User: The target is a Panacea domain-containing protein from Kocuria palustris, and the binder is a nanobody.

Target sequence: MSTPESRSVLDVATYILERAEAPMTQRKLHQLCYLAHAWHLAITSRPLFHEPIMAGPDGVWIPALDEALED

Starting nanobody: EVQLLESGGGLVQPGGSLRLSCAASGRTRNIYGVGWFRQAPGKGREFVATIKSLGGRTYYGDSVKGRFTISRDNSKNTAYLQMNSLRAEDTAVYYCAASSLVGYGSTPSEEYDYWGQGTQVTVSS

Computed backbone of the complex, before any changes:
Amino acid sequence: MSTPESRSVLDVATYILERAEAPMTQRKLHQLCYLAHAWHLAITSRPLFHEPIMAGPDGVWIPALDEALED
Amino acid sequence: EVQLLESGGGLVQPGGSLRLSCAASGRTRNIYGVGWFRQAPGKGREFVATIKSLGGRTYYGDSVKGRFTISRDNSKNTAYLQMNSLRAEDTAVYYCAASSLVGYGSTPSEEYDYWGQGTQVTVSS
């Protein structure tokens, strides 16, 4: 398991998808990216990625990830 | 609801080329992957190619790798399959499919939510 910081939430999302057994909803992908970031921050005191994470009534979302998934 | 309409099929000589189009309409904002599948008479449905929204990543079946190229034009909500160096074994009905799920790599046909009616491609001398 690597400890170096990721430069982009897109790299984090790709890593998660590579390791997933099956495709997932975009909402689940946002949640997993957030959880990865939160764990990294808790363990290392450094952000995993620097793209903004927003909080709303439906939970967290990551605008950069929305834009990359936008068709 | 999402509707998919394939076009561009037809009769072509071995070694020739065709470009298939898959035009999407309806609620397309939640489509995160588009793929092509094909089915020859008496055979099962075979994966051909997919393009994923995340990173624009493309994946191909082994039988078409190097000869076919999938692409998309976001302004037209259309995906394309450029088929070069066509062979008799490429003869099939080609189906466009779309998924509301985010994935990595090639994905089984069961993970696609929407399907077109198909377009016939016939490669014959």
């Amino acid at each position: 398991m690597s400890t170096p910081e990721s430069r982009s939430v897109l790299d984090v999302a790709t890593y998660i998808l590579e390791r997933a057994e099956a495709p997932m909803t975009q909402r689940k992908l946002h949640q997993l990216c957030y959880l990865a970031h939160a764990w990294h921050l808790a363990i290392t005191s450094r952000p995993l990625f620097h793209e903004p994470i927003m909080a709303g009534p439906d939970g967290v979302w990551i605008p950069a990830l929305d834009e990359a998934l936008e068709d | 609801e999402v509707q998919l309409l394939e076009s561009g099929g037809g009769l072509v000589q071995p070694g020739g080329s065709l470009r298939l189009s898959c035009a999407a309409s309806g609620r397309t904002r939640n489509i995160y992957g588009v793929g092509w599948f094909r089915q020859a008479p008496g055979k099962g449905r075979e994966f051909v190619a997919t393009i994923k929204s995340l990173g624009g990543r493309t994946y191909y079946g082994d039988s078409v790798k190097g000869r076919f190229t999938i692409s998309r034009d976001n302004s037209k909500n259309t995906a394309y399959l450029q088929m070069n160096s066509l062979r008799a074994e490429d003869t099939a009905v080609y189906y466009c499919a779309a998924s509301s799920l985010v994935g990595y790599g090639s994905t089984p046909s069961e993970e696609y939510d929407y399907w077109g009616q198909g377009t016939q491609v016939t490669v014959s001398s």

Where is the binding site?

Reply: It spans target helices bearing L17, Q26 and L69, and the loop from P23 to T25. All structures and binding effects described here come from computational prediction, not from experiment. Numbering runs sequentially along each chain, without an antibody scheme.

The nanobody's CDR3 loop lays L101, V102 and Y104 across the region from target T14 to Q26, while Y32 in CDR1 and S53 and L54 in CDR2 gather around target L69. Each trial is compared with the incumbent, the best design so far.

User: What does N30→G do? This CDR1 asparagine has no stable contact with the target.

Reply: Predicted affinity rises sharply, and the variant becomes the incumbent. The G30 backbone and binder Y32 both hydrogen-bond to target E70, while binder R29 rests against E70 and forms a salt bridge with target D66. Glycine's backbone freedom probably lets the loop settle against this acidic patch.

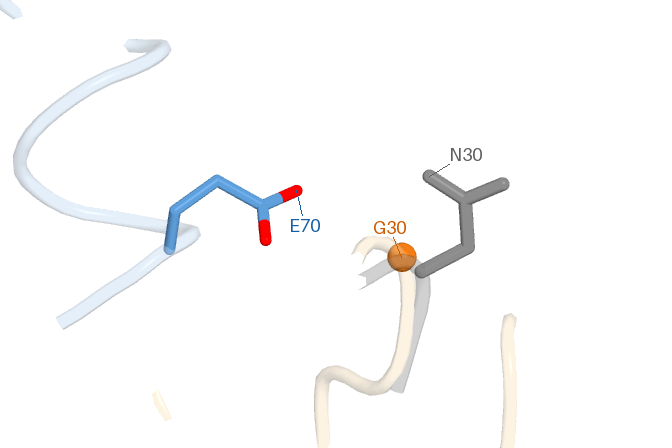
N30→G beside target E70, with the old side chain gray, the new residue orange and the target blue. The close-ups each come from a single predicted structure, whose polar contacts are dashed; the description keeps to bonds found in a majority of the models.

User: What about R29→H with G30→A, changing two of the residues that meet that patch?

Reply: The pair scores far below the incumbent. Neither new residue keeps hold of the target, and Y32 loses target E70, although binder R57 gains a salt bridge to target E18. Lost charge, a stiffer backbone or both could be responsible.

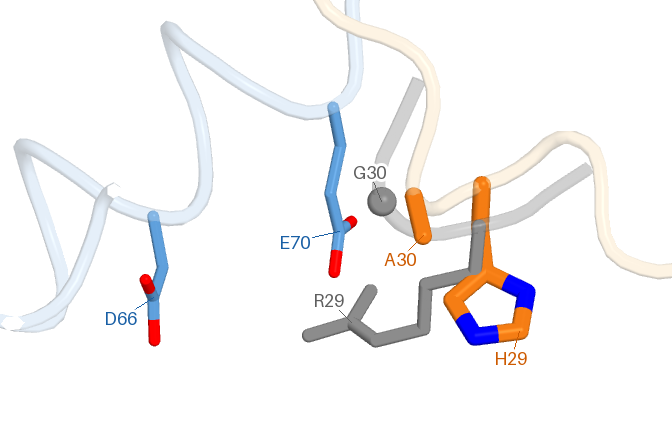
R29→H and G30→A with target D66 and E70.

User: In CDR3, G103 only grazes target L17 and P23. How does G103→S fare?

Reply: It is predicted to be neutral, so G103 stays. Serine leans on P23, and binder V102 adds contact with target M24 and L29, apparently to little benefit.

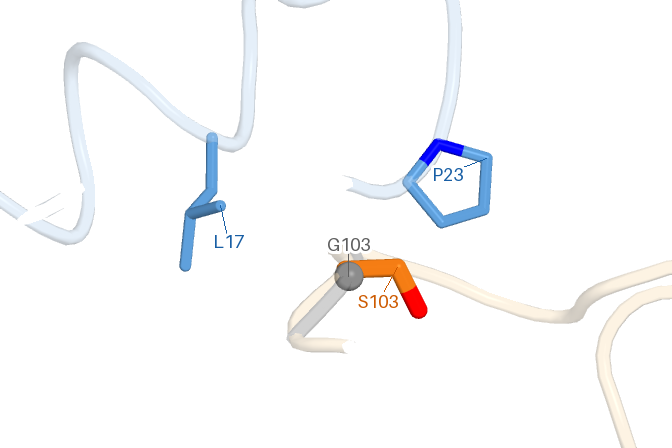
G103→S near target L17 and P23.

User: R29 pairs with target D66 and lies against E70. What happens with R29→K?

Reply: Predicted affinity falls. Lysine loses the salt bridge and only brushes E70, and Y32 sits less closely against that glutamate. Positive charge alone seems insufficient, perhaps because the contact needs arginine's reach and broad guanidinium group.

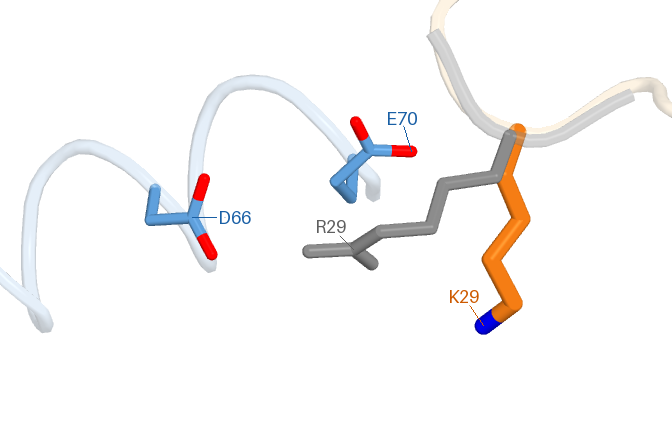
R29→K with target D66 and E70.

User: And Y32→I with V102→S? Y32 contacts target Q26, L69 and E70, while V102 touches L17, Q26 and L69 and shares a backbone hydrogen bond with M24.

Reply: Together they are predicted to be strongly deleterious. The nanobody can no longer be placed reliably, so its new contacts are unknown. Both substitutions plausibly remove cover from target L69, but their effects cannot be separated.

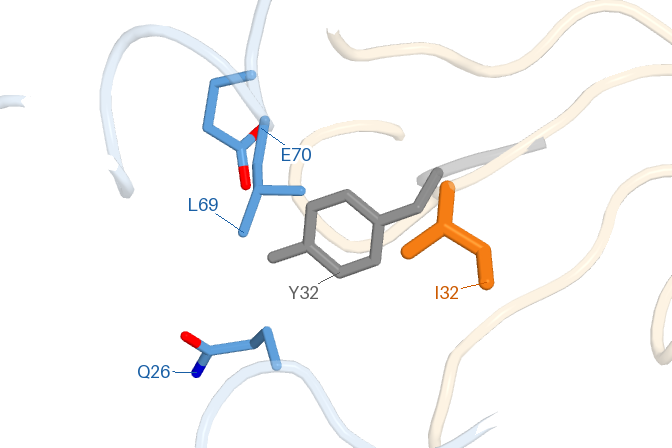
Y32→I, with the variant overlaid on the incumbent's pose, near target Q26, L69 and E70.

User: What does G103→Y do, at the glycine that skims target L17 and P23?

Reply: It is expected to reduce affinity greatly, and no dependable binding arrangement emerges. Since serine is tolerated, there may be room for a small side chain but not an aromatic ring.

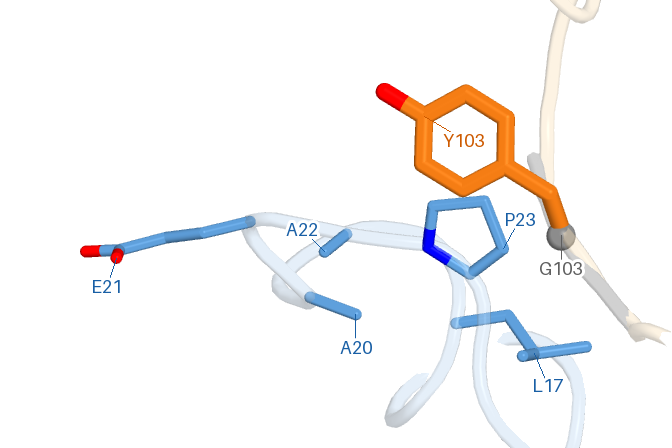
G103→Y with target L17 and A20 through P23.

User: P108 in CDR3 makes no lasting target contact. What about P108→G?

Reply: This scores above the incumbent and is carried forward alongside G30. G108 also stays clear of the target, but binder R57 now forms a salt bridge with target E18, and binder S106 meets target P23. Removing proline's constraint may let the loops adjust.

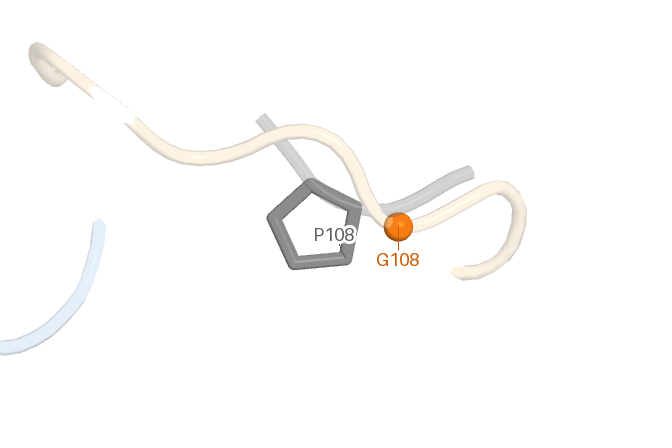
P108→G, with no target residue near enough to draw.

User: Y104 lies against target L17 and E18, whereas G105 has no steady partner. How does Y104→F with G105→R turn out?

Reply: Predicted affinity falls steeply, and the complex is too uncertain to read contacts from. Replacing glycine with bulky arginine could distort the loop, though this trial cannot distinguish that from losing the tyrosine hydroxyl.

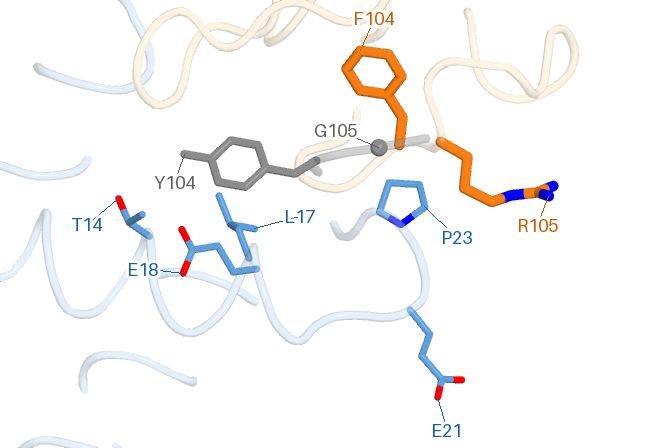
Y104→F and G105→R, overlaid on the incumbent's pose, near target T14, L17, E18, E21 and P23.

User: And Y104→I alone, replacing the ring beside target L17 and E18?

Reply: It scores below the incumbent. Isoleucine leaves those residues for faint contact with target A22 and P23, and binder S106 loses P23. A short, branched side chain probably cannot cover the helix as a flat ring does.

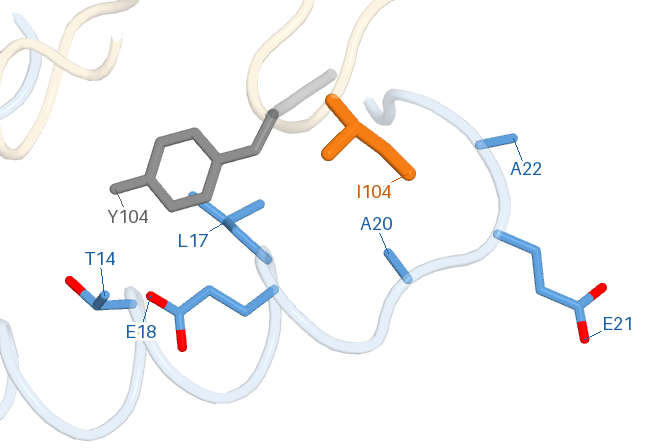
Y104→I with target T14, L17, E18 and A20 through A22.

User: What about V102→Y with Y104→T? Both originals touch target L17, with V102 also reaching M24, Q26 and L69, and Y104 reaching E18.

Reply: The combination is expected to reduce affinity severely, leaving no trustworthy placement. Tyrosine may overfill the valine's space and threonine may leave the helix uncovered, but neither is tested alone.

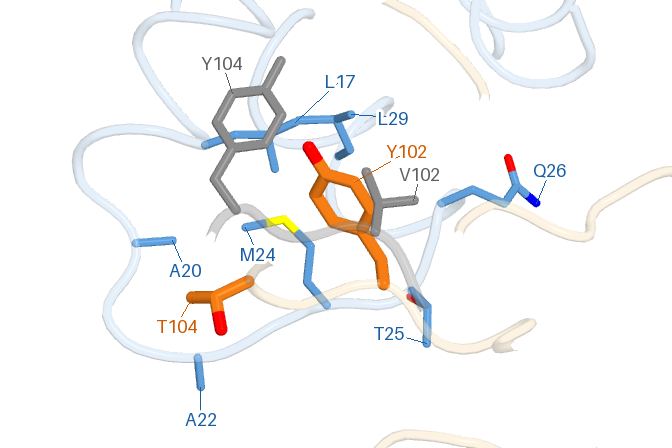
V102→Y and Y104→T, overlaid on the incumbent's pose, with target residues including L17, M24, Q26 and L29.

User: G103 lies lightly against target L17 and P23, and S106 touches P23. What follows from G103→D with S106→R?

Reply: Predicted affinity falls. Both new residues contact P23, R106 also meets target A22 and hydrogen-bonds to the E21 backbone, and binder N74 bonds to the backbone of target D71. However, R57 loses its salt bridge and Y32 its close fit against target E70. Those losses may outweigh the gains.

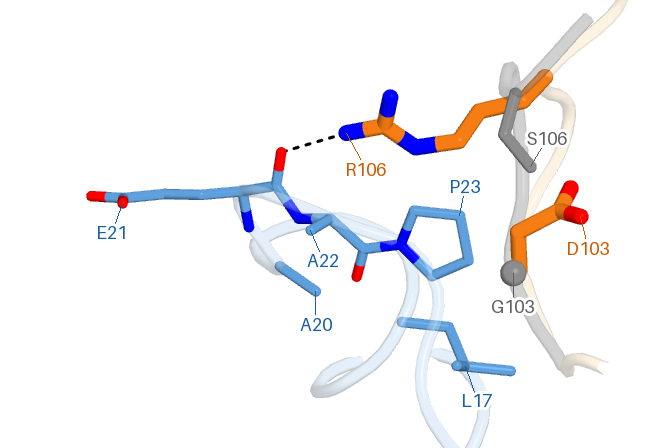
G103→D and S106→R with target L17 and A20 through P23.

User: In CDR2, L54 contacts target L10 and A13. How does L54→Y compare?

Reply: It is predicted to be deleterious. Tyrosine hydrogen-bonds to target T14 and the L10 backbone and touches L17, A68 and L69, while binder S53 loses its packing against L69. These contacts do not readily explain the decline.

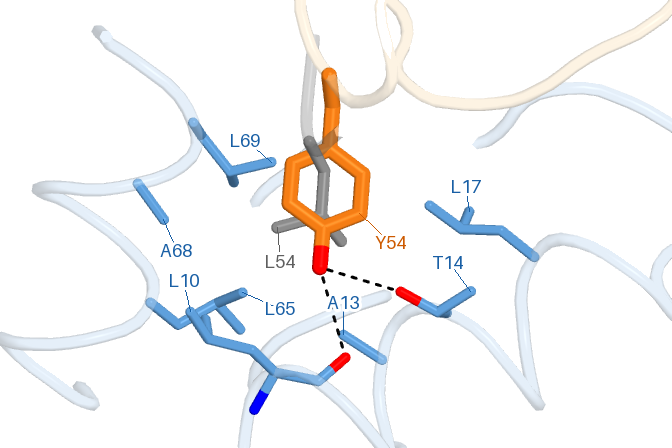
L54→Y among target L10, A13, T14, L17, L65, A68 and L69.

User: What about G103→S with Y104→F? The glycine grazes target L17 and P23, and the tyrosine covers L17 and E18.

Reply: The pair is expected to enhance affinity, and both substitutions join the incumbent. S103 rests on P23, and F104 spans target T14, L17 and E18, although S53 loses packing against target L69. A less polar ring may suit this helix. Serine's earlier neutrality points toward F104, but neither substitution is isolated in this background. The result also casts suspicion on G105→R in the earlier pairing.

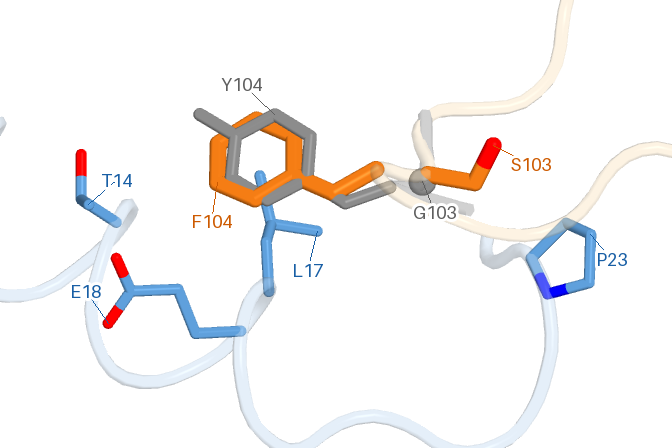
G103→S and Y104→F with target T14, L17, E18 and P23.

User: L101 runs along target P23, M24 and T25. What does L101→W change?

Reply: Predicted affinity holds about level, so leucine stays. Tryptophan meets the same residues, and S53 regains its packing against target L69. This loop surface seems to accept extra bulk without rewarding it.

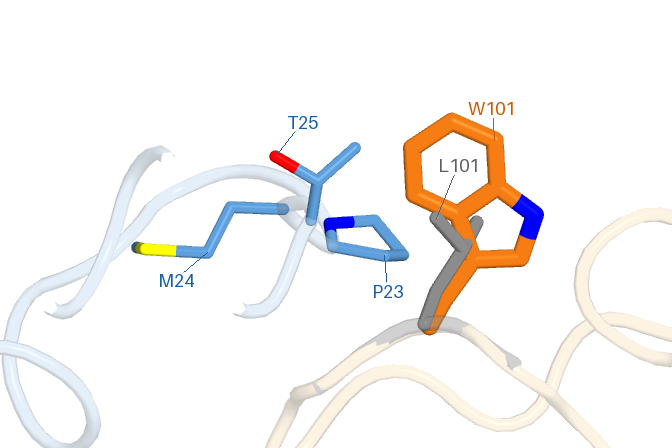
L101→W along target P23, M24 and T25.

User: S53 hydrogen-bonds to the backbone of target L69. What happens with S53→I?

Reply: The variant scores far below the incumbent. Isoleucine has no hydroxyl and touches target D71 instead. The R29 salt bridge disappears, as do the bonds from G30 and Y32 to target E70, suggesting that the larger side chain dislodges CDR1 from the acidic patch.

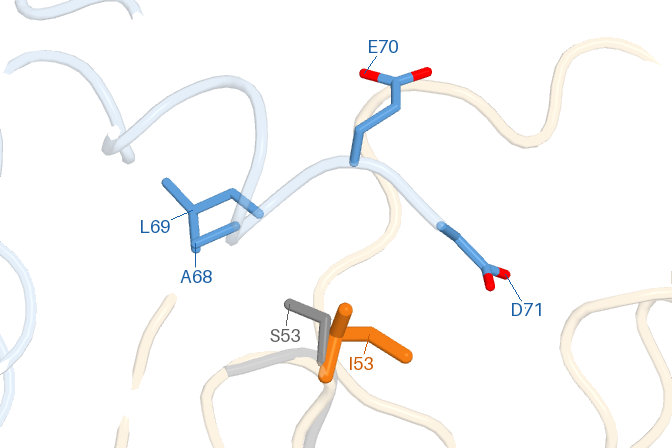
S53→I beside target A68 through D71.

User: And T107→Q, at a CDR3 position with no consistent target contact?

Reply: It is predicted to be neutral and is not kept. Glutamine likewise finds no partner, which may explain the indifference. Elsewhere, S53 gains packing against target L69 while S106 loses target P23.

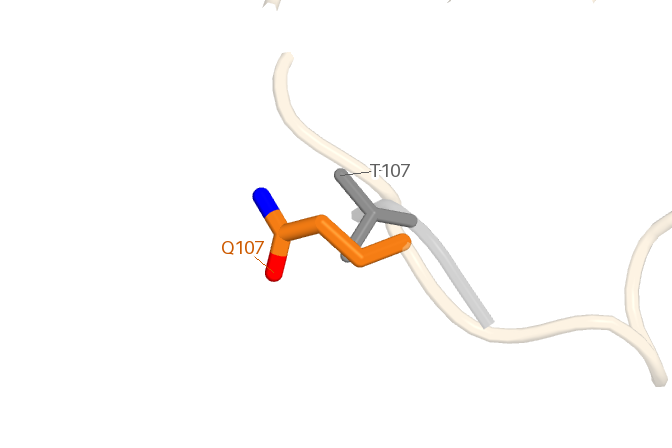
T107→Q, with no target residue close enough to show.

User: What does R29→A do, given the arginine's contacts with target D66 and E70?

Reply: Predicted affinity falls sharply. Alanine holds neither residue, and G30 and Y32 also lose their hydrogen bonds to E70. Arginine appears to anchor this whole network, part of which survives with lysine.

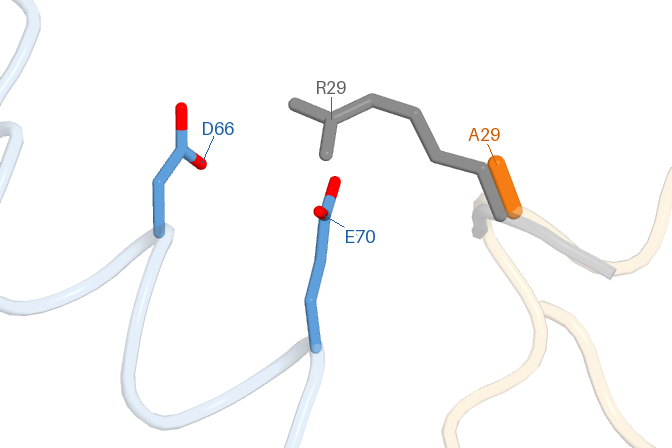
R29→A with target D66 and E70.

User: R57 in CDR2 lies against target E18 and forms a salt bridge with it. How does R57→Q fare?

Reply: It is predicted to be highly deleterious. Glutamine makes no sustained target contact, probably because it lacks both the charge and the length to engage E18.

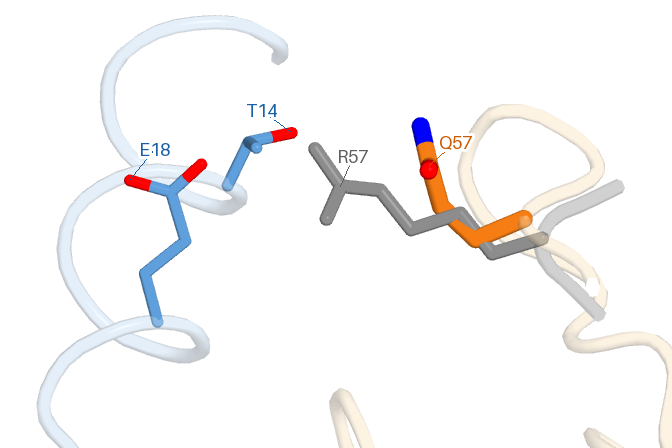
R57→Q near target T14 and E18.

User: Which design is best overall, and what does this target want from a binder?

Reply: The best design carries N30→G, G103→S, Y104→F and P108→G. Its predicted affinity is far above that of the start, and its interface is modelled with confidence.

Final nanobody: EVQLLESGGGLVQPGGSLRLSCAASGRTRGIYGVGWFRQAPGKGREFVATIKSLGGRTYYGDSVKGRFTISRDNSKNTAYLQMNSLRAEDTAVYYCAASSLVSFGSTGSEEYDYWGQGTQVTVSS

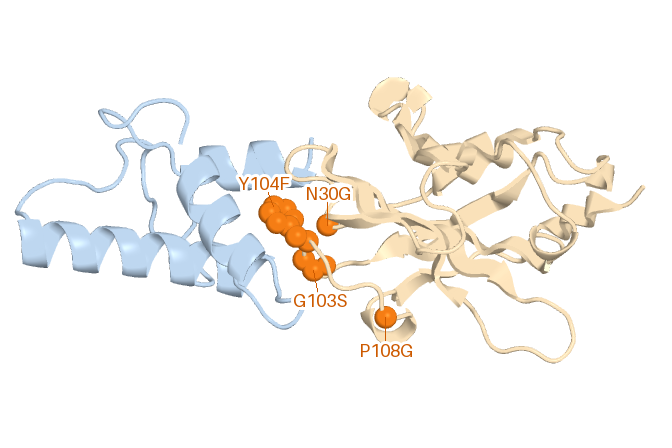
The whole final complex, with the target pale blue, the binder pale orange and side chains that differ from the start as orange spheres.

The predictions favor a hydrophobic centre flanked by arginines, with binder R29 paired to target D66 and R57 to target E18. In the centre, compact V102 sits among target L17, Q26 and L69, an aromatic ring at binder position 104 covers the helix from T14 to E18, and leucine or tryptophan at 101 follows the target's P23 loop. Binder G30 and Y32 hydrogen-bond to target E70, and small, polar S53 to the L69 backbone. Glycine is favored at 30 and 108, probably for loop freedom, and glycine or serine fits at 103.

The predictions argue against replacing either arginine, even with lysine at 29, losing the ring at 104, or adding bulky side chains at 53, 54 or 103. Changes at 32, 102 and 105 also look risky, though that evidence comes only from paired substitutions.